User: The target is a bacterial DinB family protein.

Target sequence: MTKQQVIDSCLHEIKCIRHIATKIPPDQYEYRPTPVQRNMTELLRYLTCCASVPLCNMRDGHWDAAEALEQAADALDVRVGFADAMDRQGEFIRSTIGAMEDADFDTLERQMPWGTPCKLGQGIIDTVLKPLVAYRMQLFLYVKASGRHDIGPAQCWVGVDPKPRV

Starting minibinder sequence: GIRAEVIRLLRNLFAVVRELVLGRDAGELSSPKLVKEAKRLAKKTYKEIQKVDNEEAKRYMKEAKELVEQGKPEHWARIVQLVAQAIRLLLA

Here is the predicted structure of the unmutated complex.
């Protein structure tokens, strides 16, 4: 998997997540599926940094730069700022991965957030791309469960609404 | 000895905070029981590591303890890294 393919995959996830969020019923931002999970607002805030935060660790080998991203997410008014925050995360992913050397993907030693050693490329796939995929599905199911039974594969996988049938 | 006991404490702390990281990554709120246990282990480990002759490991553990005491989920992965570094130094 090439550096550009990883970037393009991440940006596609950003597109889908951004679009799914437009479907949240206005009165459902406090929806919480179970007592031990994030509510809608908390999930949206986490989504705005869930890829960029671990990407800081993959870029740097440490978490120093991640704090500012976490603080911005915690302060975000998701009702008005979510789309712009997701666009900023997408640009961070593009520029940060784009600046990396292809050779480093297989050779540069890094560490997963849970402590397991990895190479840079594996770390990006497992802690930047895969979380976006998982949280896209989580957001999709939150929105559907909160009252939007009408959203489906077009929103979830393509980030668009289906055209009206005539 | 003391070094072996400190390494065992560090590994126990690592395991608890690793569970906190995995829970956060699964979309869960941090377990209050795990946070309390992490705080207990961090305090005990920091006390015992003072008995070991390795100043860099002590500095990593000091930062780890300070972050654990804040109890903030955004610190779990950073704490895992700090504790892992302290273990590496004491195993060297």
């Amino acid at each position: 998997m090439t550096k550009q393919q990883v970037i393009d995959s991440c940006l596609h996830e950003i597109k889908c997540i951004r679009h799914i969020a437009t479907k949240i019923p206005p009165d459902q931002y406090e929806y919480r599926p179970t007592p031990v999970q994030r509510n809608m607002t908390e999930l949206l805030r986490y989504l705005t940094c869930c890829a960029s935060v671990p990407l800081c660790n993959m870029r740097d080998g440490h978490w120093d730069a991640a704090e500012a991203l976490e603080q911005a997410a915690d302060a975000l008014d998701v009702r008005v700022g979510f789309a712009d925050a997701m666009d900023r995360q997408g640009e961070f992913i593009r520029s940060t991965i784009g600046a990396m050397e292809d050779a480093d993907f297989d050779t540069l030693e890094r560490q997963m957030p849970w402590g397991t050693p990895c190479k840079l490329g594996q770390g990006i796939i497992d802690t930047v791309l895969k979380p976006l995929v998982a949280y896209r599905m989580q957001l999709f199911l939150y929105v559907k469960a909160s009252g939007r039974h009408d959203i489906g594969p077009a929103q979830c996988w393509v980030g668009v609404d289906p055209k009206p049938r005539v | 000895g003391i070094r072996a006991e400190v390494i065992r404490l560090l590994r126990n702390l690592f395991a608890v905070v690793r569970e906190l990281v995995l829970g956060r990554d699964a979309g869960e709120l941090s377990s209050p029981k795990l946070v309390k246990e992490a705080k207990r282990l961090a305090k005990k480990t920091y006390k015992e590591i003072q008995k070991v002759d390795n100043e860099e490991a002590k500095r990593y553990m000091k930062e780890a303890k300070e972050l654990v005491e804040q109890g903030k989920p955004e610190h779990w992965a950073r704490i895992v890294q700090l504790v892992a570094q302290a273990i590496r130094l004491l195993l060297a």

All structures and binding effects discussed here are computed rather than measured.

Is binding to the target diminished in the L22Y variant?

Expert: Yes, predicted binding is greatly diminished. L22, in the binder's first helix, rests against the target's W114. With tyrosine there, the binder cannot be placed reliably on the target, perhaps because the larger ring does not fit beside W114. The starting sequence remains the working design.

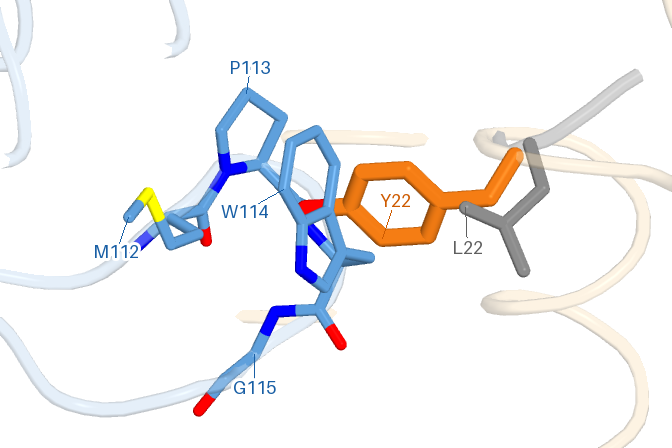
L22Y overlaid on the earlier design's pose, with the old side chain gray, the new one orange, and target residues M112, P113, W114 and G115 blue. Throughout, dashed lines are the polar contacts of just the one model drawn; some don't hold up in repeat predictions, and the text doesn't count them.

User: Does E74G weaken binding?

Expert: No, it is predicted to strengthen it greatly. E74, in the binder's fourth helix, lies against the target's E70 and close to its D74, putting an acid among acids. Glycine only grazes E70, and the binder's H75 gains a hydrogen bond to target E67. Relief of charge repulsion is a likely reason for the gain. E74G joins the working design.

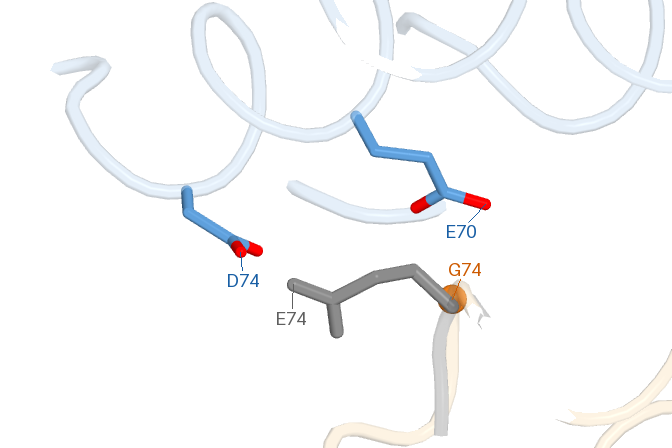
E74G beside target residues E70 and D74.

User: What happens to binding of the target when the binder carries Q81W?

Expert: Binding is expected to improve. Q81, in the binder's fourth helix, hydrogen-bonds to the backbone of target G61 and sits against H62 and W63. Tryptophan keeps these contacts, and its broad ring may cover that aromatic patch better while still offering an NH donor. Elsewhere, the binder's R24 is no longer close to the like charge of target R38. Q81W is carried forward.

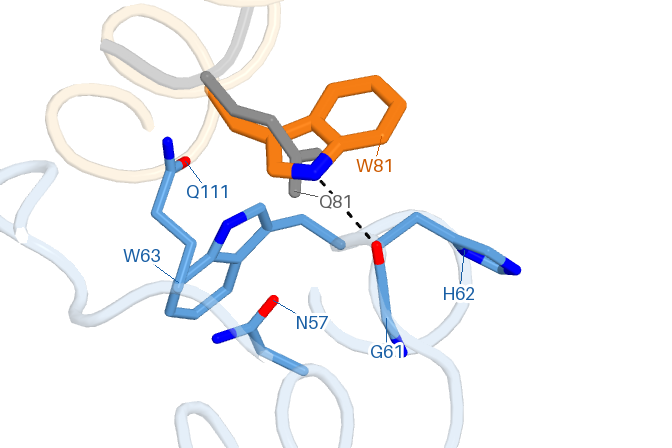
Q81W with target residues G61, H62 and W63.

User: Hey, A77S+W81H: good idea or bad idea for binding?

Expert: Bad idea; predicted binding drops. In the fourth helix, S77 retains alanine's contacts with target W63 and P113 and adds a hydrogen bond to the P113 backbone. H81 gives up target G61 and H62, touches W63 and Q111, and hydrogen-bonds to W63 and the M112 backbone. The binder's R78 gains a salt bridge to target E67, while its R24 loses target Y46 and E70.

The new polar contacts apparently do not make up for the losses, though neither mutation can be blamed alone. The working design keeps A77 and W81.

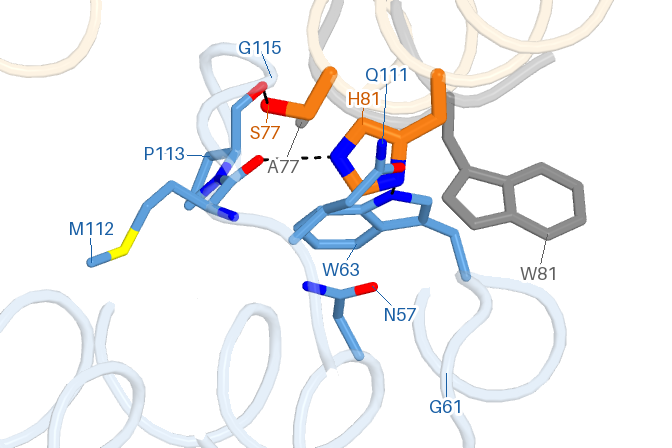
A77S+W81H with target residues G61, W63, Q111, M112 and P113.

User: Explain what R18T+G27H does to the binding of the binder.

Expert: It severely impairs modelled binding. R18, in the binder's first helix, lies along target W114 and hydrogen-bonds to its backbone. G27, in the following loop, forms a backbone-to-backbone hydrogen bond with target R38. The variant has no dependable bound arrangement. Threonine may be too short to replace arginine, or the loop may need glycine's flexibility, but the effects cannot be separated. Neither mutation is kept.

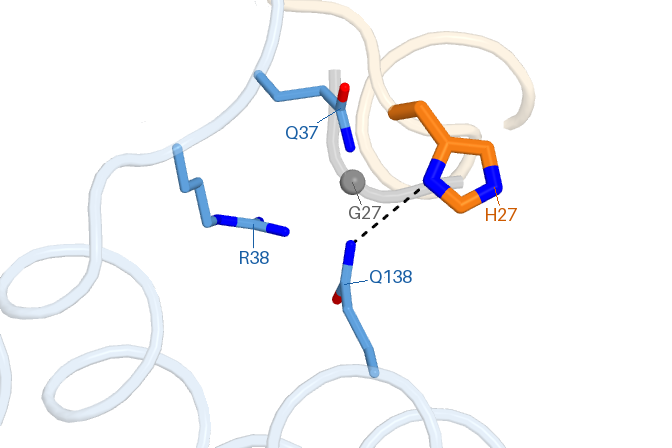
G27H with target residues Q37, R38 and Q138.

User: Can F14L+L29F be regarded as beneficial for engagement of the target?

Expert: No, it is predicted to be highly detrimental. In the binder's first helix, F14 touches target G115, a contact that leucine does not sustain. In the loop, F29 still meets target V36 and Q37 but lacks L29's backbone hydrogen bond to V36 and its contact with R38.

The binder's E28 now bonds to the backbones of target V36 and R38 and touches Q37, while its R24 loses target R38, Y46 and E70. This suggests that the loop slips out of register, although either mutation could contribute. The working design is unchanged.

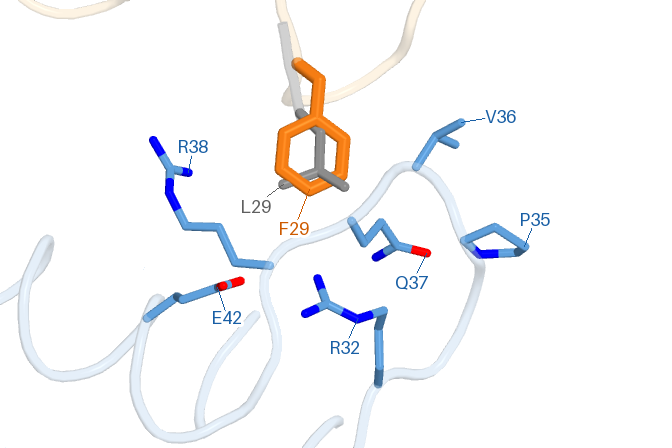
L29F with target residues P35, V36, Q37 and R38.

User: Is binding to the target diminished in the L29P variant?

Expert: Yes, computed binding is sharply diminished. The binder's L29 pairs its backbone with target V36 and nestles against V36, Q37 and R38, whereas the proline variant yields no trustworthy complex. Proline has no backbone NH and restricts the chain's shape, so it plausibly disrupts this loop-to-loop pairing. L29 stays.

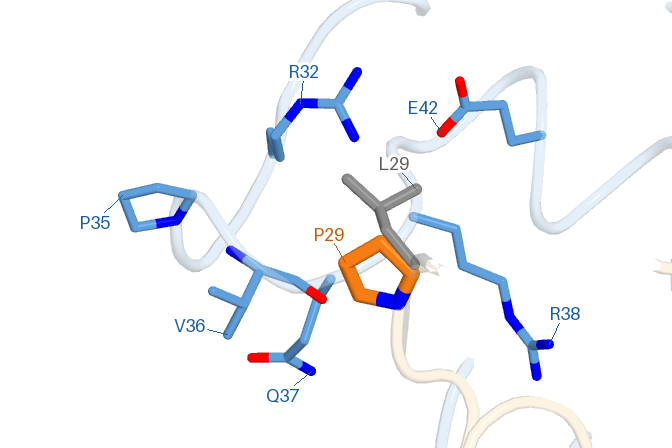
L29P overlaid on the earlier design's pose, with target residues V36, Q37 and R38.

User: Does G74N weaken binding?

Expert: Yes, it does in the prediction. Where the binder's G74 hardly reaches target E70, asparagine rests against it and hydrogen-bonds to target D74. These added contacts look favorable and do not explain the decline. The working design retains G74.

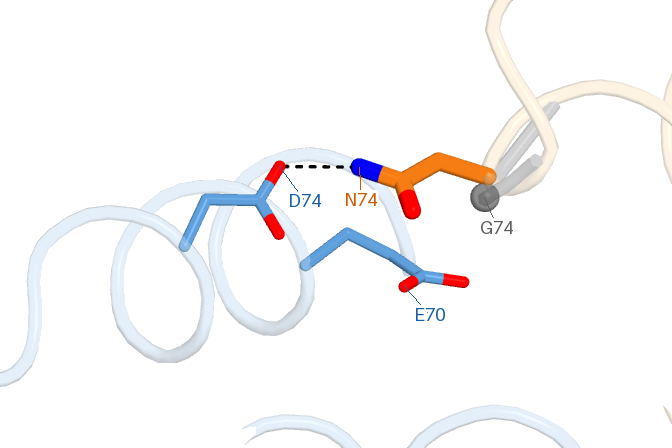
G74N beside target residues E70 and D74.

User: What happens to binding of the target when the binder carries D25M+A84T?

Expert: Predicted binding improves. In the first helix, M25 preserves the hydrogen bond that D25's backbone makes to target Y135 and adds contact with target W114. In the fourth helix, A84 only brushes target Q111, whereas threonine leans on it and forms a hydrogen bond.

A nonpolar methionine plausibly suits the tryptophan surface better than a carboxylate does, and a hydroxyl suits glutamine's amide. Either or both could account for the gain, and both enter the working design.

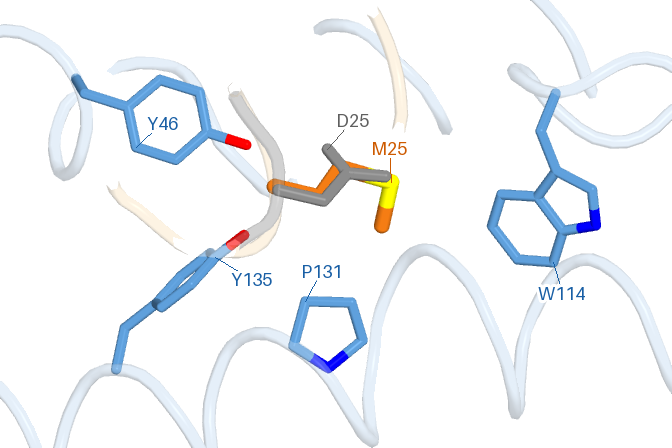
D25M with target residues Y46, W114, P131 and Y135.

User: Hey, R78H: good idea or bad idea for binding?

Expert: Neither, really. Modelled binding holds about steady. R78, in the binder's fourth helix, lies against target W63 and forms a salt bridge with target D64. Histidine keeps the W63 contact without the bridge, suggesting that this charge pair adds little overall. With no clear gain, R78 stays.

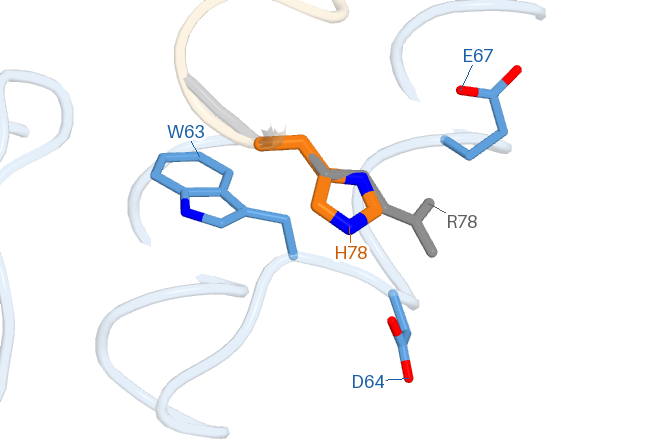
R78H with target residues W63, D64 and E67.

User: Explain what H75S does to the binding of the binder.

Expert: It leaves predicted binding essentially unchanged. H75, in the binder's fourth helix, hydrogen-bonds to target E67, while the shorter serine makes no lasting contact. That bond appears dispensable, so it is unlikely to be the main reason E74G helps. The working design keeps H75.

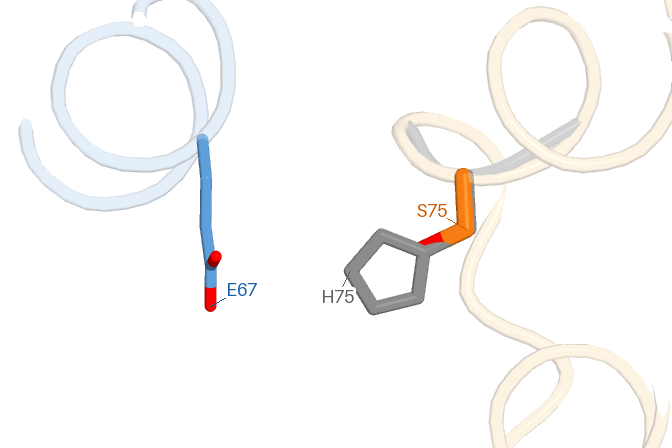
H75S with target residue E67.

User: Can M25W be regarded as beneficial for engagement of the target?

Expert: No, it is expected to be inconsequential. Like methionine, the binder's W25 touches target W114 and bonds through its backbone to Y135. It also reaches target P54, P113, T127 and P131. There seems to be room for a large ring, but the contacts do not explain why the wider coverage brings no benefit. M25 is retained.

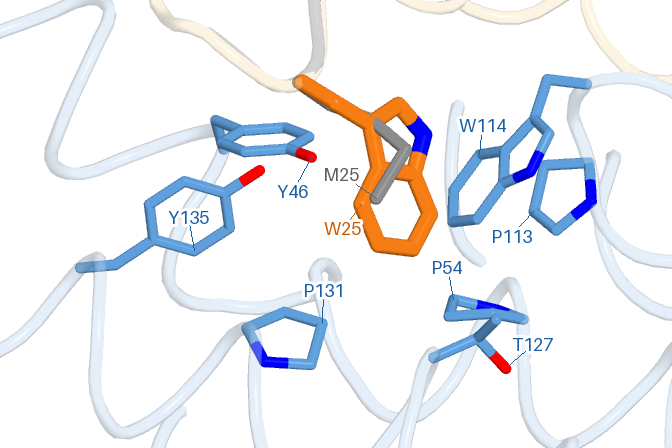
M25W with target residues P54, P113, W114, T127, P131 and Y135.

User: Is binding to the target diminished in the G74H variant?

Expert: No, computed binding is essentially undiminished. Histidine turns glycine's glancing contact with target E70 into a fuller one and hydrogen-bonds to target D74, while the binder's R18 loses its bond to the target's W114 backbone. Asparagine makes similar contacts yet fares worse than glycine, so neither those contacts nor size alone explains this position. G74 remains.

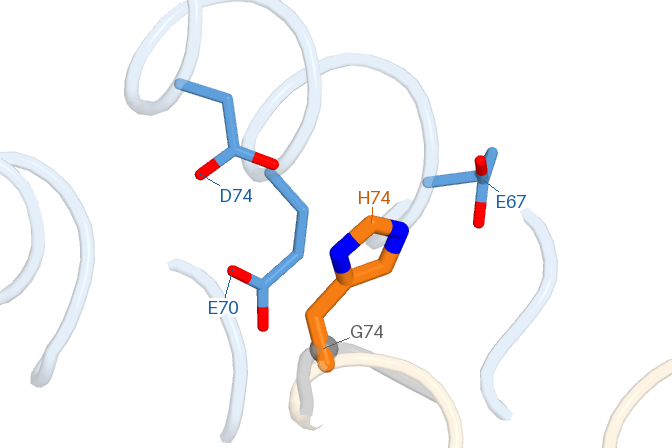
G74H with target residues E67, E70 and D74.

User: Does L22G weaken binding?

Expert: No, predicted binding looks unaffected. Glycine gives up the contact between the binder's L22 and target W114 and makes no stable replacement. Considered alongside L22Y, this suggests that the position tolerates an empty space much better than a bulky ring. The working design keeps L22.

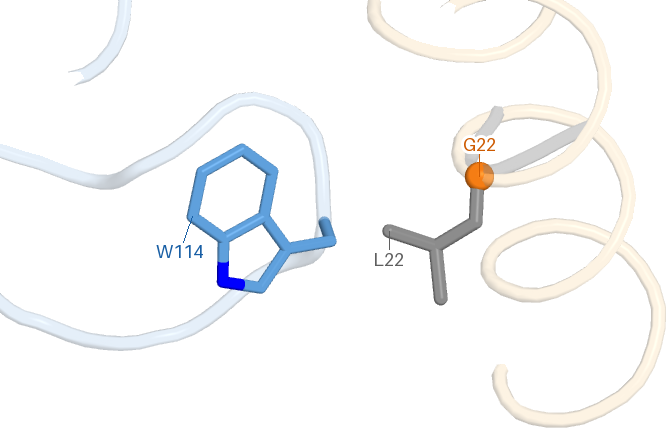
L22G with target residue W114.

User: What happens to binding of the target when the binder carries K65Y?

Expert: Binding is expected to stay level. Position 65 is in the binder's third helix, where neither lysine nor tyrosine makes persistent contact with the target. That is probably why exchanging a charge for a ring matters so little. The mutation is not carried forward.

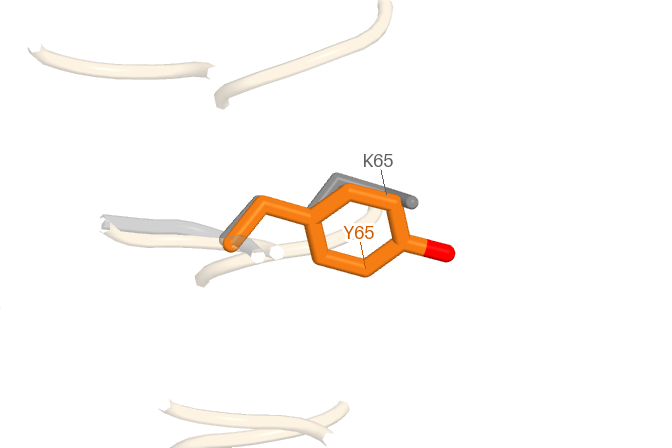
K65Y, with no target residue near enough to be drawn.

User: Hey, V21W+G74R: good idea or bad idea for binding?

Expert: Bad idea; predicted binding drops steeply. In the first helix, W21 touches target P113 and W114, as valine does. R74 goes beyond glycine's light touch, lying against target E70 and forming salt bridges with target E67 and D74. However, the binder's R18 loses its bond to the W114 backbone, and its L22 and M25 lose contact with W114. M25 instead meets target P131, and the binder's V80 meets W114.

The bulky tryptophan may push its neighbors off W114, outweighing the new salt bridges, but neither mutation is assessed alone. The working design is unchanged.

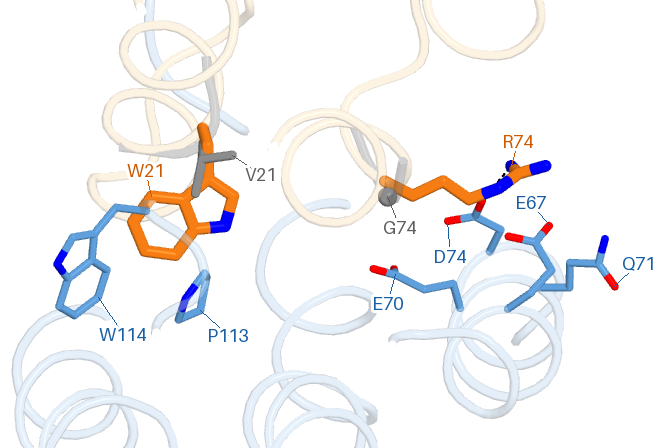
V21W+G74R with target residues E67, E70, D74, P113 and W114.

User: Which design ranks best overall, and what does this target want from a binder?

Expert: The best carries D25M+E74G+Q81W+A84T. Its predicted binding is far better than the starting design's, and its interface is modelled with confidence.

Final sequence: GIRAEVIRLLRNLFAVVRELVLGRMAGELSSPKLVKEAKRLAKKTYKEIQKVDNEEAKRYMKEAKELVEQGKPGHWARIVWLVTQAIRLLLA

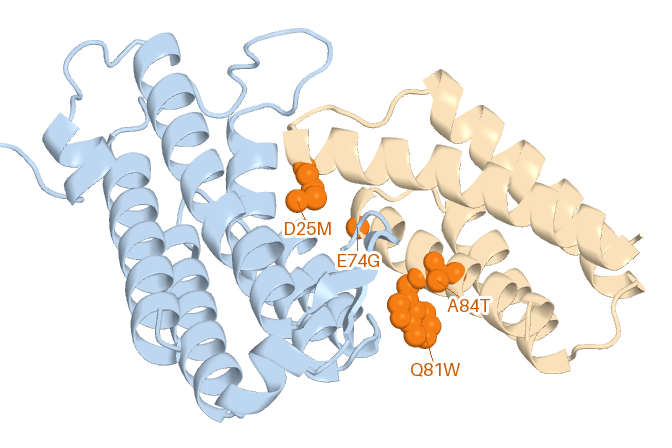
The whole final complex, with the target pale blue, the binder pale orange, and side chains that differ from the start as orange spheres.

The predictions favor a first helix fitted closely around the target's P113, W114 and G115, using an aromatic F14, a long hydrogen-bonding R18, a compact V21 and a hydrophobic methionine or tryptophan at 25. The binder's R24 reaches target R38, Y46 and E70, while its G27 and L29 pair with the backbones of target R38 and V36.

On the fourth helix, they favor tryptophan at 81 against target H62 and W63, with a small A77 nearby, and glycine or histidine at 74 facing the acidic patch. Threonine at 84 bonds to target Q111 and is favored together with M25. Binder positions 65, 75 and 78 tolerate the substitutions tried.

They disfavor glutamate or asparagine at binder position 74, tyrosine at 22 and proline at 29, as well as A77S+W81H, R18T+G27H, F14L+L29F and V21W+G74R. Preserving the fit around target W114 and the loop's backbone pairing appears to matter more than adding hydrogen bonds or salt bridges.